# A nanobody interface with an ABM domain-containing protein

The target is an ABM domain-containing protein from Pseudomonadota, possibly one domain of a longer chain. Its site is largely helical and sets proline, alanine and phenylalanine beside several acidic side chains. All structures and binding effects described here are computed, not measured.

Target sequence: MKPVVRVSILRCAPEHFAELRQMAAEADSVLRPGIEAMDGLLSFYFGADEATSSLTNVSLWTSLEAAKQLDTFQPMLDLGKPFIAKGATFERPIMNYATLWQLKGSASFDEAAS

Starting nanobody: EVQLVESGGGLVQPGGSLTLSCAASGFTFSDYLMAWYRQAPGKKRELVAGIDDDGDTFYMDSVKGRFTISRDNAKNSVYLQMNSLRAEDTAVYYCAAILRLSGGRRKYWGQGTLVTVSS

Structure prediction before any mutation:
């Protein structure tokens, strides 16, 4: 079985980016407990790119059904409201990609230390 | 040894209320995220609600506003207050503890308690 890649993208005007980036960074504590409790999560990223004034949530799931848990997770739904109030827009639809192939990297943080 | 024992399940009419309890032992209860899951006949087990070690709660949208999770660290117990019950809430409800271990997280499960919502 191959994982599903879920991608959500949020864009804003450049003058709003710094505030929205901070809101996304602070969302960690609100989102983490519930996301950690979800069955089928493989990895979860929330990232920011100043050059394009965009924020992205990328996550990896064992199945499409597992990925869709985020669509009904109330803290995630509640988080979207203040972003929209600050003038952000979400790209729609939320993308769920079937993995065509994958590769596990071999790099280790501890290898660099020796 | 980690043990989780659910209780409080039963038969209830639509619109009714029920409180589930989960008694925990074998770990430092106050340090861990606790959650309720449910499994309806023929369906996969799904997350319902959770409460972290700081007492902050989260819910899935299907139960938000109707269910309330709470914990009592002095009694090593977590509770799920279920109000405005519907037929689709019929399921076996499981308590879980989410423990951080070397190399990842591990979930420990109770045996489950049956909730039937039927007229």
């Amino acid at each position: 079985m191959k994982p599903v890649v879920r991608v959500s993208i949020l864009r804003c005007a450049p003058e709003h980016f710094a505030e929205l980036r901070q809101m996304a960074a602070e969302a960690d504590s609100v989102l983490r407990p519930g996301i950690e409790a979800m069955d089928g999560l493989l990895s979860f990223y929330f990232g920011a790119d100043e050059a394009t004034s965009s924020l992205t949530n990328v996550s990896l799931w064992t199945s499409l059904e597992a990925a869709k848990q985020l669509d009904t997770f109330q803290p995630m739904l509640d988080l979207g409201k203040p972003f929209i109030a600050k003038g952000a827009t979400f790209e729609r639809p939320i993308m769920n990609y079937a993995t065509l192939w994958q590769l596990k990297g071999s790099a280790s943080f501890d290898e660099a230390a020796s | 040894e980690v043990q989780l024992v659910e209780s409080g399940g039963g038969l209830v009419q639509p619109g009714g209320s029920l409180t589930l309890s989960c008694a925990a032992s074998g770990f430092t209860f106050s340090d861990y995220l606790m959650a309720w899951y449910r499994q309806a006949p023929g369906k996969k087990r799904e997350l319902v609600a959770g409460i972290d070690d700081d007492g902050d709660t989260f819910y899935m949208d299907s139960v938000k506003g109707r269910f309330t999770i709470s914990r009592d660290n002095a009694k090593n117990s977590v509770y799920l207050q279920m109000n405005s019950l519907r037929a689709e809430d019929t399921a076996v409800y499981y308590c879980a503890a989410i423990l951080r271990l070397s190399g990842g997280r591990r979930k420990y499960w109770g045996q489950g308690t049956l909730v039937t919502v039927s007229s």

Numbering runs sequentially along each chain and follows no antibody scheme. Swaps are always in the binder, and the residues they touch are the target's. Each variant is built on and compared with the working design, the best sequence so far.

## CDR2 and the charges of CDR3

The first variant combines F58R and R105F. Binder Phe58, in CDR2, rests against target Pro33, Gly34, Ala37, Phe73 and Pro75, while Arg105, in CDR3, forms a salt bridge with target Glu36. Per the model, the pair probably lowers affinity sharply. No reliable bound structure emerges, so the new contacts are unknown, but a charge plausibly suits this nonpolar patch poorly.

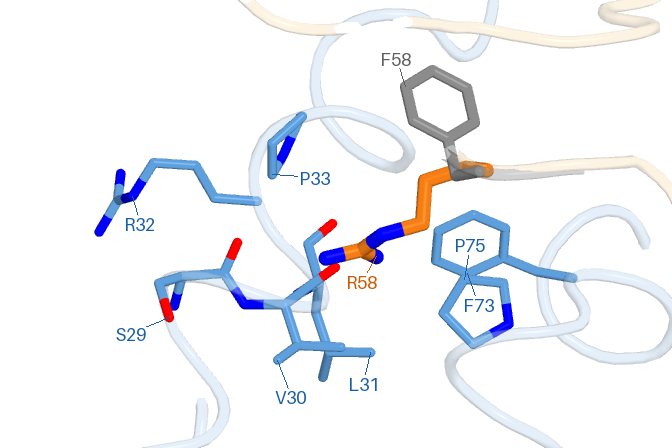
F58R overlaid on the working design's pose near target Pro33, Phe73 and Pro75, with the old side chain gray, the new one orange and target residues blue. The close-ups each come from a single predicted structure, whose polar contacts are dashed; only those that persist from model to model count as bonds in the text.

F58Q and K107F replace the same ring and CDR3's Lys107, which touches target Ala37, hydrogen-bonds to its backbone and pairs with Asp39. Predicted binding suffers badly. The binder cannot be placed with confidence, and lost packing or lost charge could be responsible.

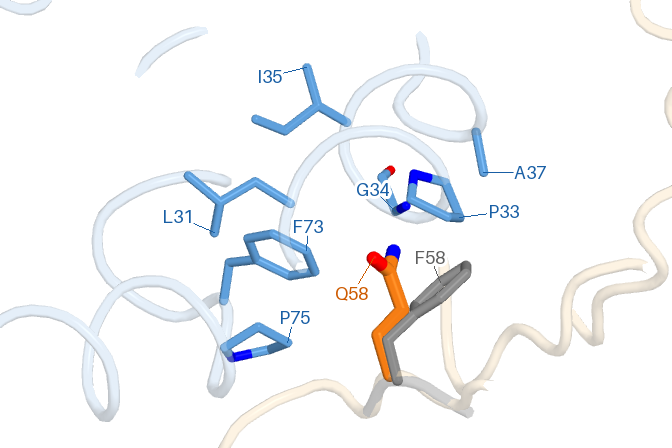
F58Q on the working design's pose, beside target Pro33, Gly34, Phe73 and Pro75.

D52T and F58M alter two CDR2 residues that both touch target Pro33. Once they are made, the binder is expected to grip far more loosely. Its position is unresolved. Methionine is hydrophobic but may be a poor substitute for a flat ring, although D52T could also contribute.

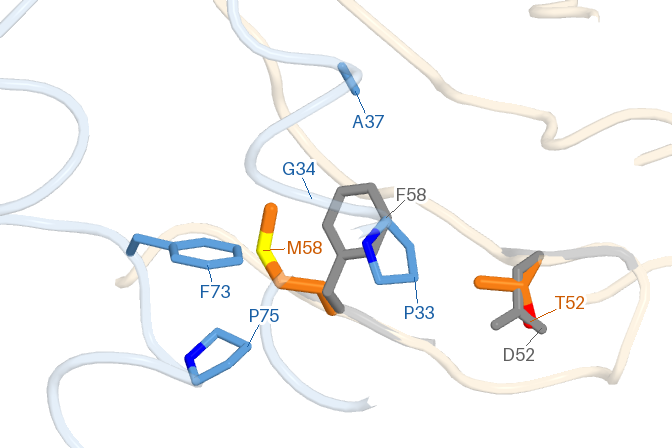
F58M and D52T on the working design's pose, near target Pro33, Ala37 and Phe73.

F58H comes with R100Y, which removes a CDR3 salt bridge to target Glu36. Once both are in the sequence, modelled affinity is much lower. No dependable complex results. Histidine is aromatic, but perhaps too small and polar to replace Phe58.

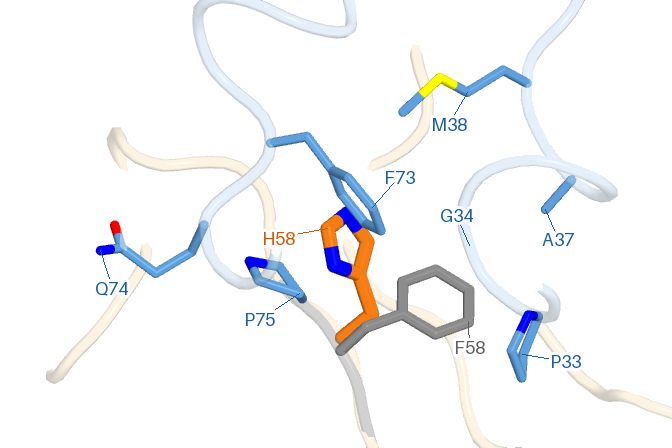
F58H on the working design's pose, near target Pro33, Phe73 and Pro75.

R105N and K107H keep Phe58 but replace the binder's partners for target Glu36 and Asp39. Should the binder carry both, its affinity is predicted to fall steeply. Although the new contacts are uncertain, the loss suggests that these basic residues matter even with the ring intact.

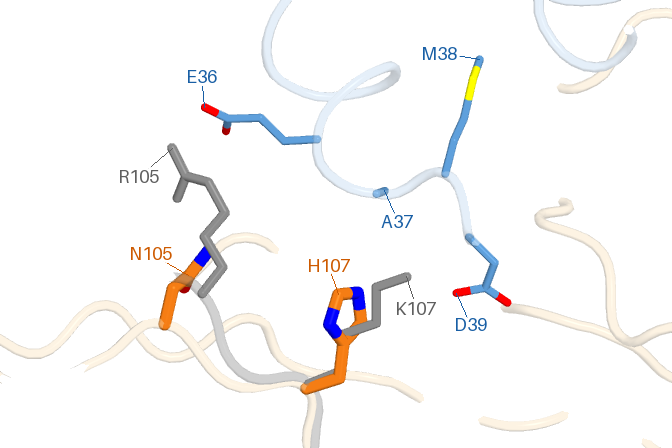
R105N and K107H on the working design's pose, beside target Glu36 through Asp39.

F58L changes the ring on the nonpolar patch, and R100G removes a side chain paired with target Glu36. The predicted effect is much weaker binding. Without a settled structure, one can only infer that leucine covers the patch less well or that glycine costs charge and loop rigidity.

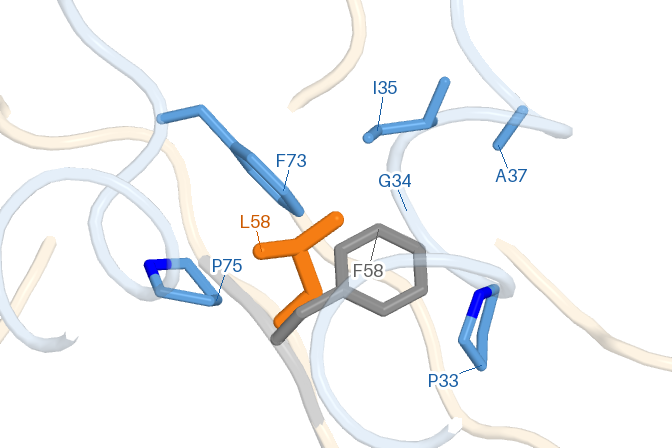
F58L on the working design's pose, near target Pro33, Gly34 and Phe73.

F58Q and R105N put amides in place of the ring against target Phe73 and an arginine against Glu36. Per the model, they probably reduce affinity greatly. The binding geometry is undetermined, but neutral amides offer neither a broad nonpolar face nor a salt bridge.

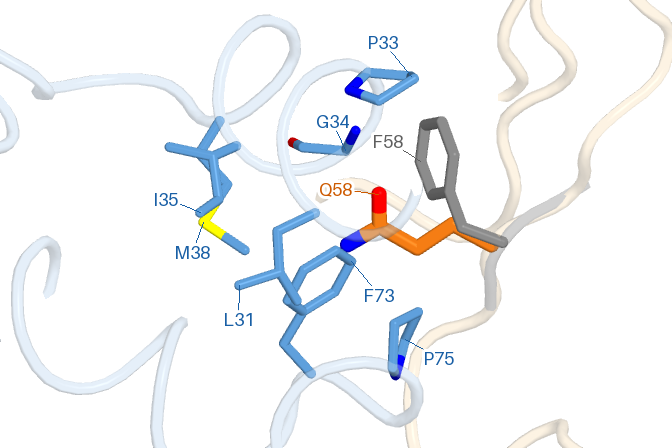
F58Q on the working design's pose, near target Pro33, Met38 and Phe73.

F58L and R105F give those same two contacts hydrophobic replacements. Computed binding suffers heavily. No credible placement is found, and hydrophobicity alone appears insufficient at this pair of positions.

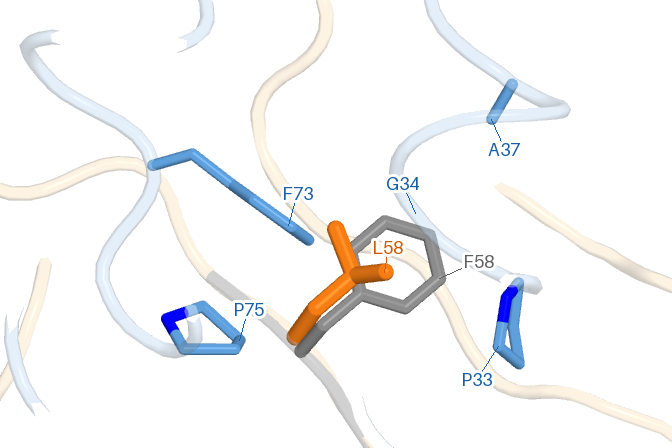
F58L on the working design's pose, beside target Pro33, Ala37 and Pro75.

F58H alters the packing ring again, while R105K retains a positive charge at the position facing target Glu36. With these swaps, the binder is expected to hold far more loosely. The complex stays ill defined. Every Phe58 replacement accompanies a large loss, which implicates the ring, although none is tested alone.

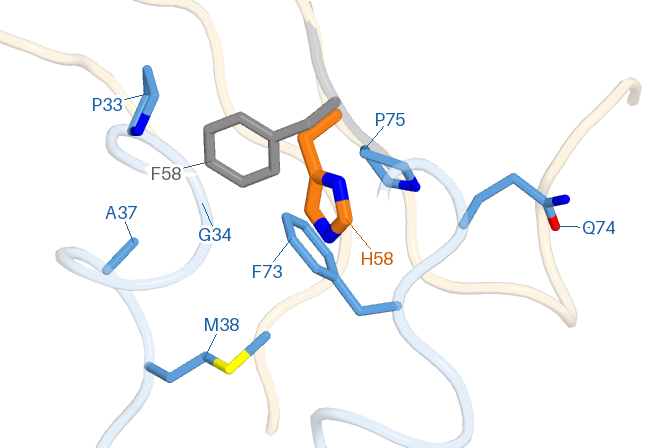
F58H on the working design's pose, beside target Gly34, Phe73 and Pro75.

## CDR1 and the surrounding contacts

L33T changes the CDR1 leucine lying against target Pro33, and K107R changes the lysine at target Ala37 and Asp39. Once both are present, predicted affinity is much lower. The contacts cannot be assigned reliably. Because arginine preserves the charge, the shorter, polar threonine is the likelier cause.

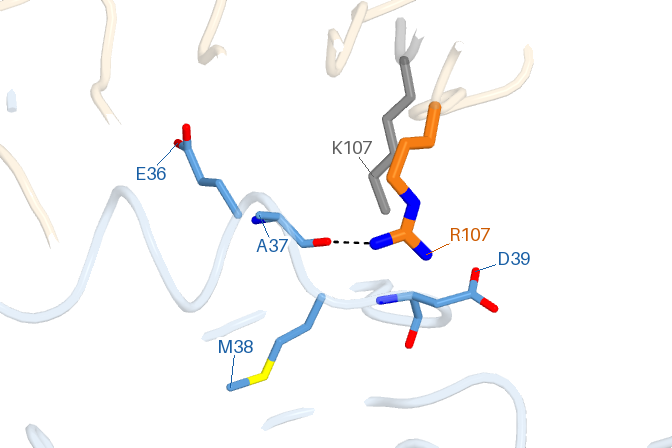
K107R beside target Glu36, Ala37, Met38 and Asp39.

Y59F and R100Y alter CDR2's Tyr59, whose backbone hydrogen-bonds to that of target Gln74, and an arginine paired with Glu36. Should the binder carry them, its affinity is expected to fall. The bound arrangement is uncertain, but a backbone bond needs no tyrosine hydroxyl, so suspicion falls on the lost charge.

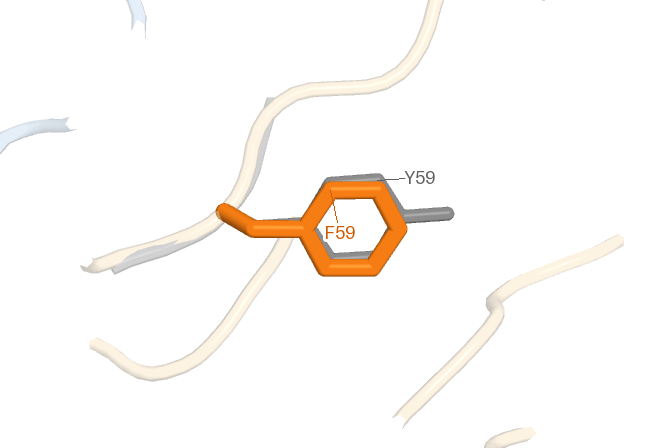
Y59F, with no target residue near enough to draw.

R100N and R105N remove both arginines that pair with target Glu36. The likely effect, as modelled, is weaker binding. No trustworthy structure is available, though reduced attraction to the acidic surface would fit.

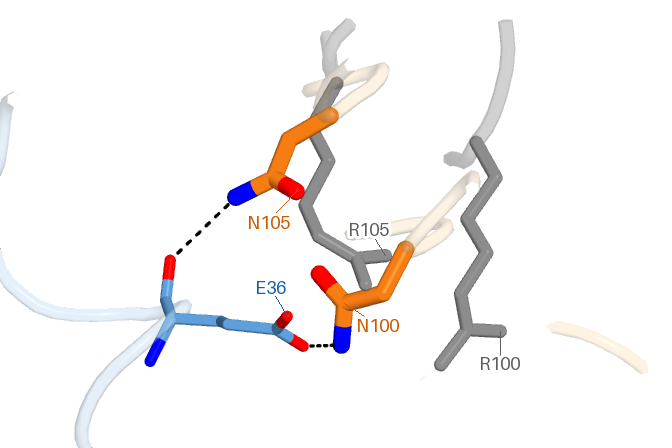
R105N and R100N near target Glu36.

D52L replaces the aspartate touching target Pro33, and R100S removes a bridge to Glu36. Per the model, affinity probably drops sharply. With the complex unresolved, contacts cannot explain why this costs more than losing both arginines, although D52L may add its own penalty. The starting sequence remains the working design.

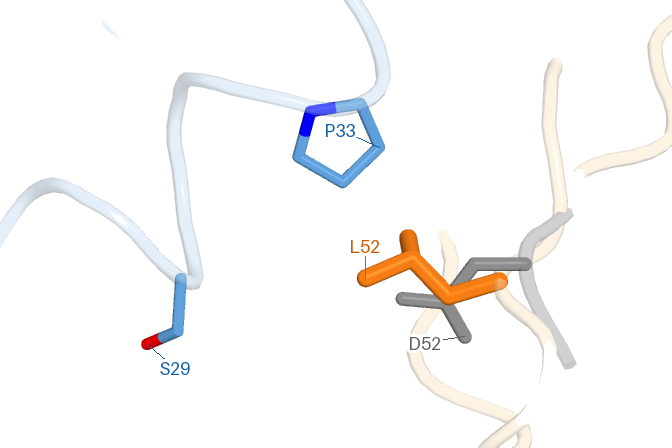
D52L near target Ser29 and Pro33.

## Along the CDR3 loop

L99R and G104K add positive charges at CDR3 positions that make no lasting contact with the target. Predicted binding improves, and both swaps enter the working design. Neither new side chain touches the target consistently. Elsewhere, binder Ile98 gains packing against target Ala37 as Lys107 loses it, and Arg105 gains a salt bridge to target Asp39. The loop may settle differently or be drawn toward the acidic site, and neither swap can be credited alone.

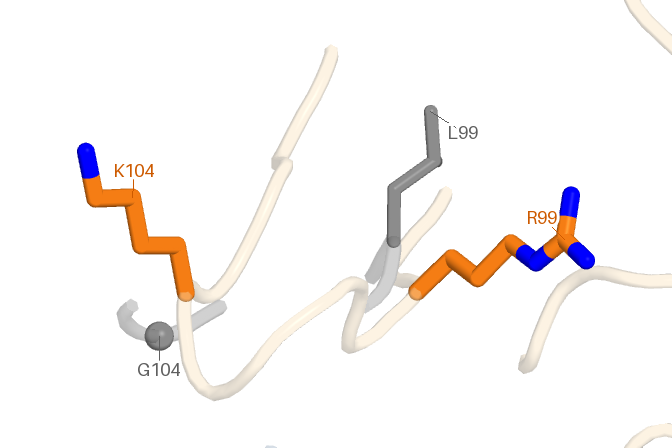
L99R and G104K, with no target residue near enough to draw.

L33I alters the leucine on target Pro33, and R105K replaces an arginine that now bonds to the backbones of target Glu36 and Met38 and pairs with Asp39. Once they are made, the binder is expected to grip more loosely, and neither is kept. Ile33 still touches Pro33, while Lys105 contacts Glu36 but loses Met38 and Asp39. Lysine's single amino group probably cannot span the partners that arginine's guanidinium reaches, though isoleucine may share the cost.

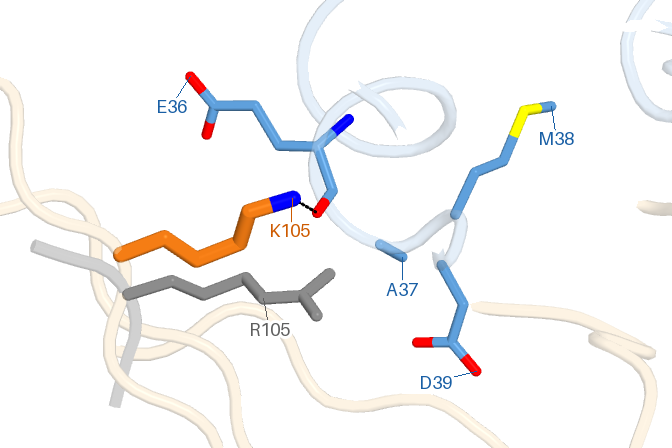
R105K beside target Glu36, Ala37, Met38 and Asp39.

S102G changes a CDR3 serine without persistent target contact, and K107R changes the lysine paired with target Asp39. With both in the sequence, computed affinity is higher, and they are carried forward. Arg107 keeps the salt bridge and Gly102 makes no regular contact, while binder Lys44, Asp52 and Phe58 lose packing against target Glu65, Pro33 and Ala37, respectively. These contacts do not explain the gain. The tolerance of K107R here does support L33T as the earlier liability, albeit in a different background.

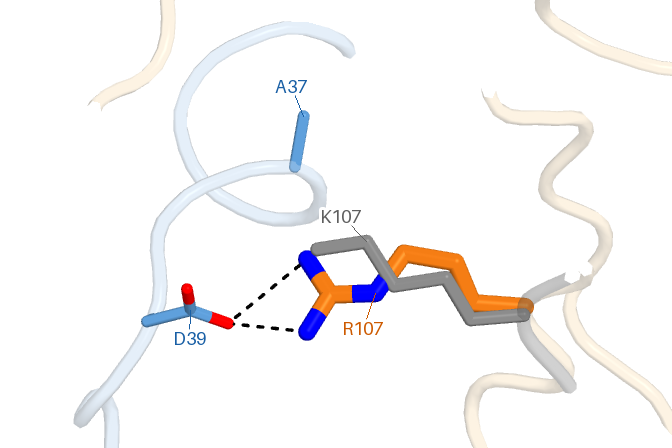
K107R near target Ala37 and Asp39.

## Around target Pro33 and Gln74

L33W enlarges the binder residue against target Pro33, and R100N neutralizes a partner of Glu36. Should the binder carry both, its predicted affinity falls steeply, so the working design stands. Trp33 touches target Arg32, Pro33 and Glu36, and Asn100 lies against Glu36 and hydrogen-bonds to it. The wider contact may fail to repay the lost salt bridge, or the bulky indole may crowd the interface.

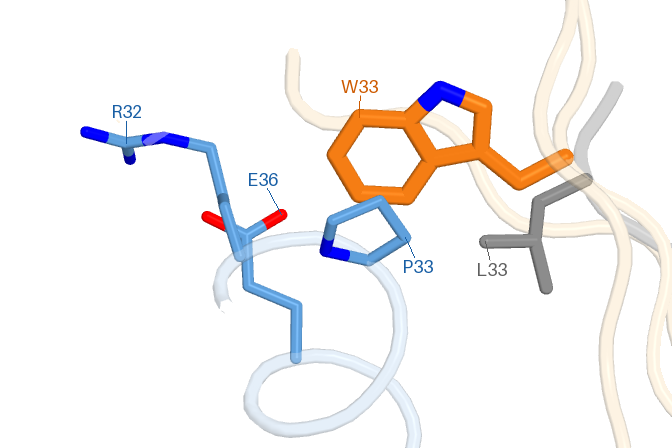
L33W beside target Arg32, Pro33 and Glu36.

L33M and Y59N replace the leucine on target Pro33 and the tyrosine whose backbone bonds to Gln74. The predicted effect is stronger binding, and both swaps are retained. Met33 and Asn59 preserve those same contacts, which leaves the gain unexplained. Flexible methionine may fit the proline better, but its effect cannot be separated from that of Asn59.

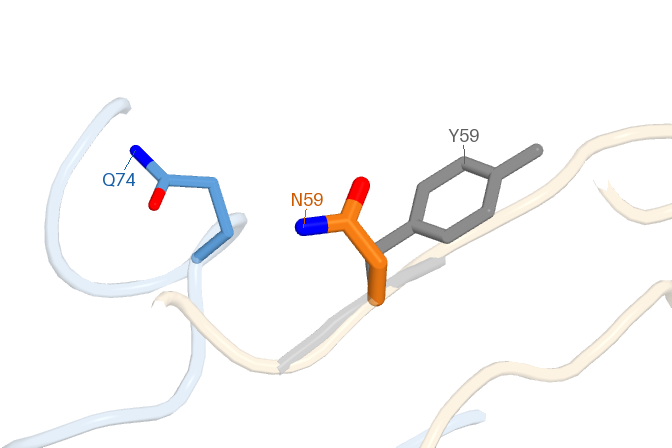
Y59N beside target Gln74.

## The assembled interface

The best design carries L33M, Y59N, L99R, S102G, G104K and K107R. It is predicted to bind far better than the starting nanobody, with moderate confidence in the modelled interface.

Final sequence: EVQLVESGGGLVQPGGSLTLSCAASGFTFSDYMMAWYRQAPGKKRELVAGIDDDGDTFNMDSVKGRFTISRDNAKNSVYLQMNSLRAEDTAVYYCAAIRRLGGKRRRYWGQGTLVTVSS

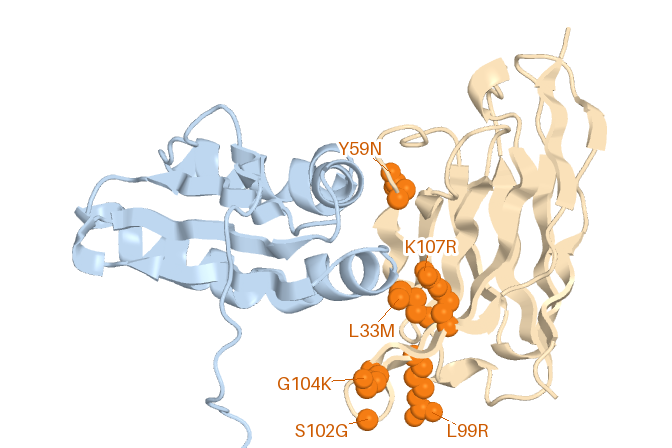
The final complex, with the target pale blue, the binder pale orange and side chains that differ from the start as orange spheres.

The predictions favor phenylalanine at binder position 58, against target Pro33, Gly34, Phe73 and Pro75, and a medium-sized nonpolar residue, methionine or leucine, at binder position 33. They also favor a positively charged CDR3, with Arg100 facing target Glu36, Arg105 and Arg107 engaging Asp39 and nearby backbone, and Ile98 resting on Ala37. Position 59 bonds through its backbone and accepts asparagine.

The framework contributes contacts that no swap tests. Binder Tyr37 and Leu47 meet target Ala37, Lys44 pairs with target Glu65, and Met60, Asp61 and Lys64 lie along the target stretch from Gln69 to Leu77.

Because all swaps come in pairs, individual effects remain inferences. Within that limit, the predictions argue against replacing Phe58, giving up Arg100 or Arg105, neutralizing position 107, putting threonine or leucine at 52, or making binder position 33 small and polar or very bulky. They favor keeping the ring and the salt bridges while adjusting the residues around them.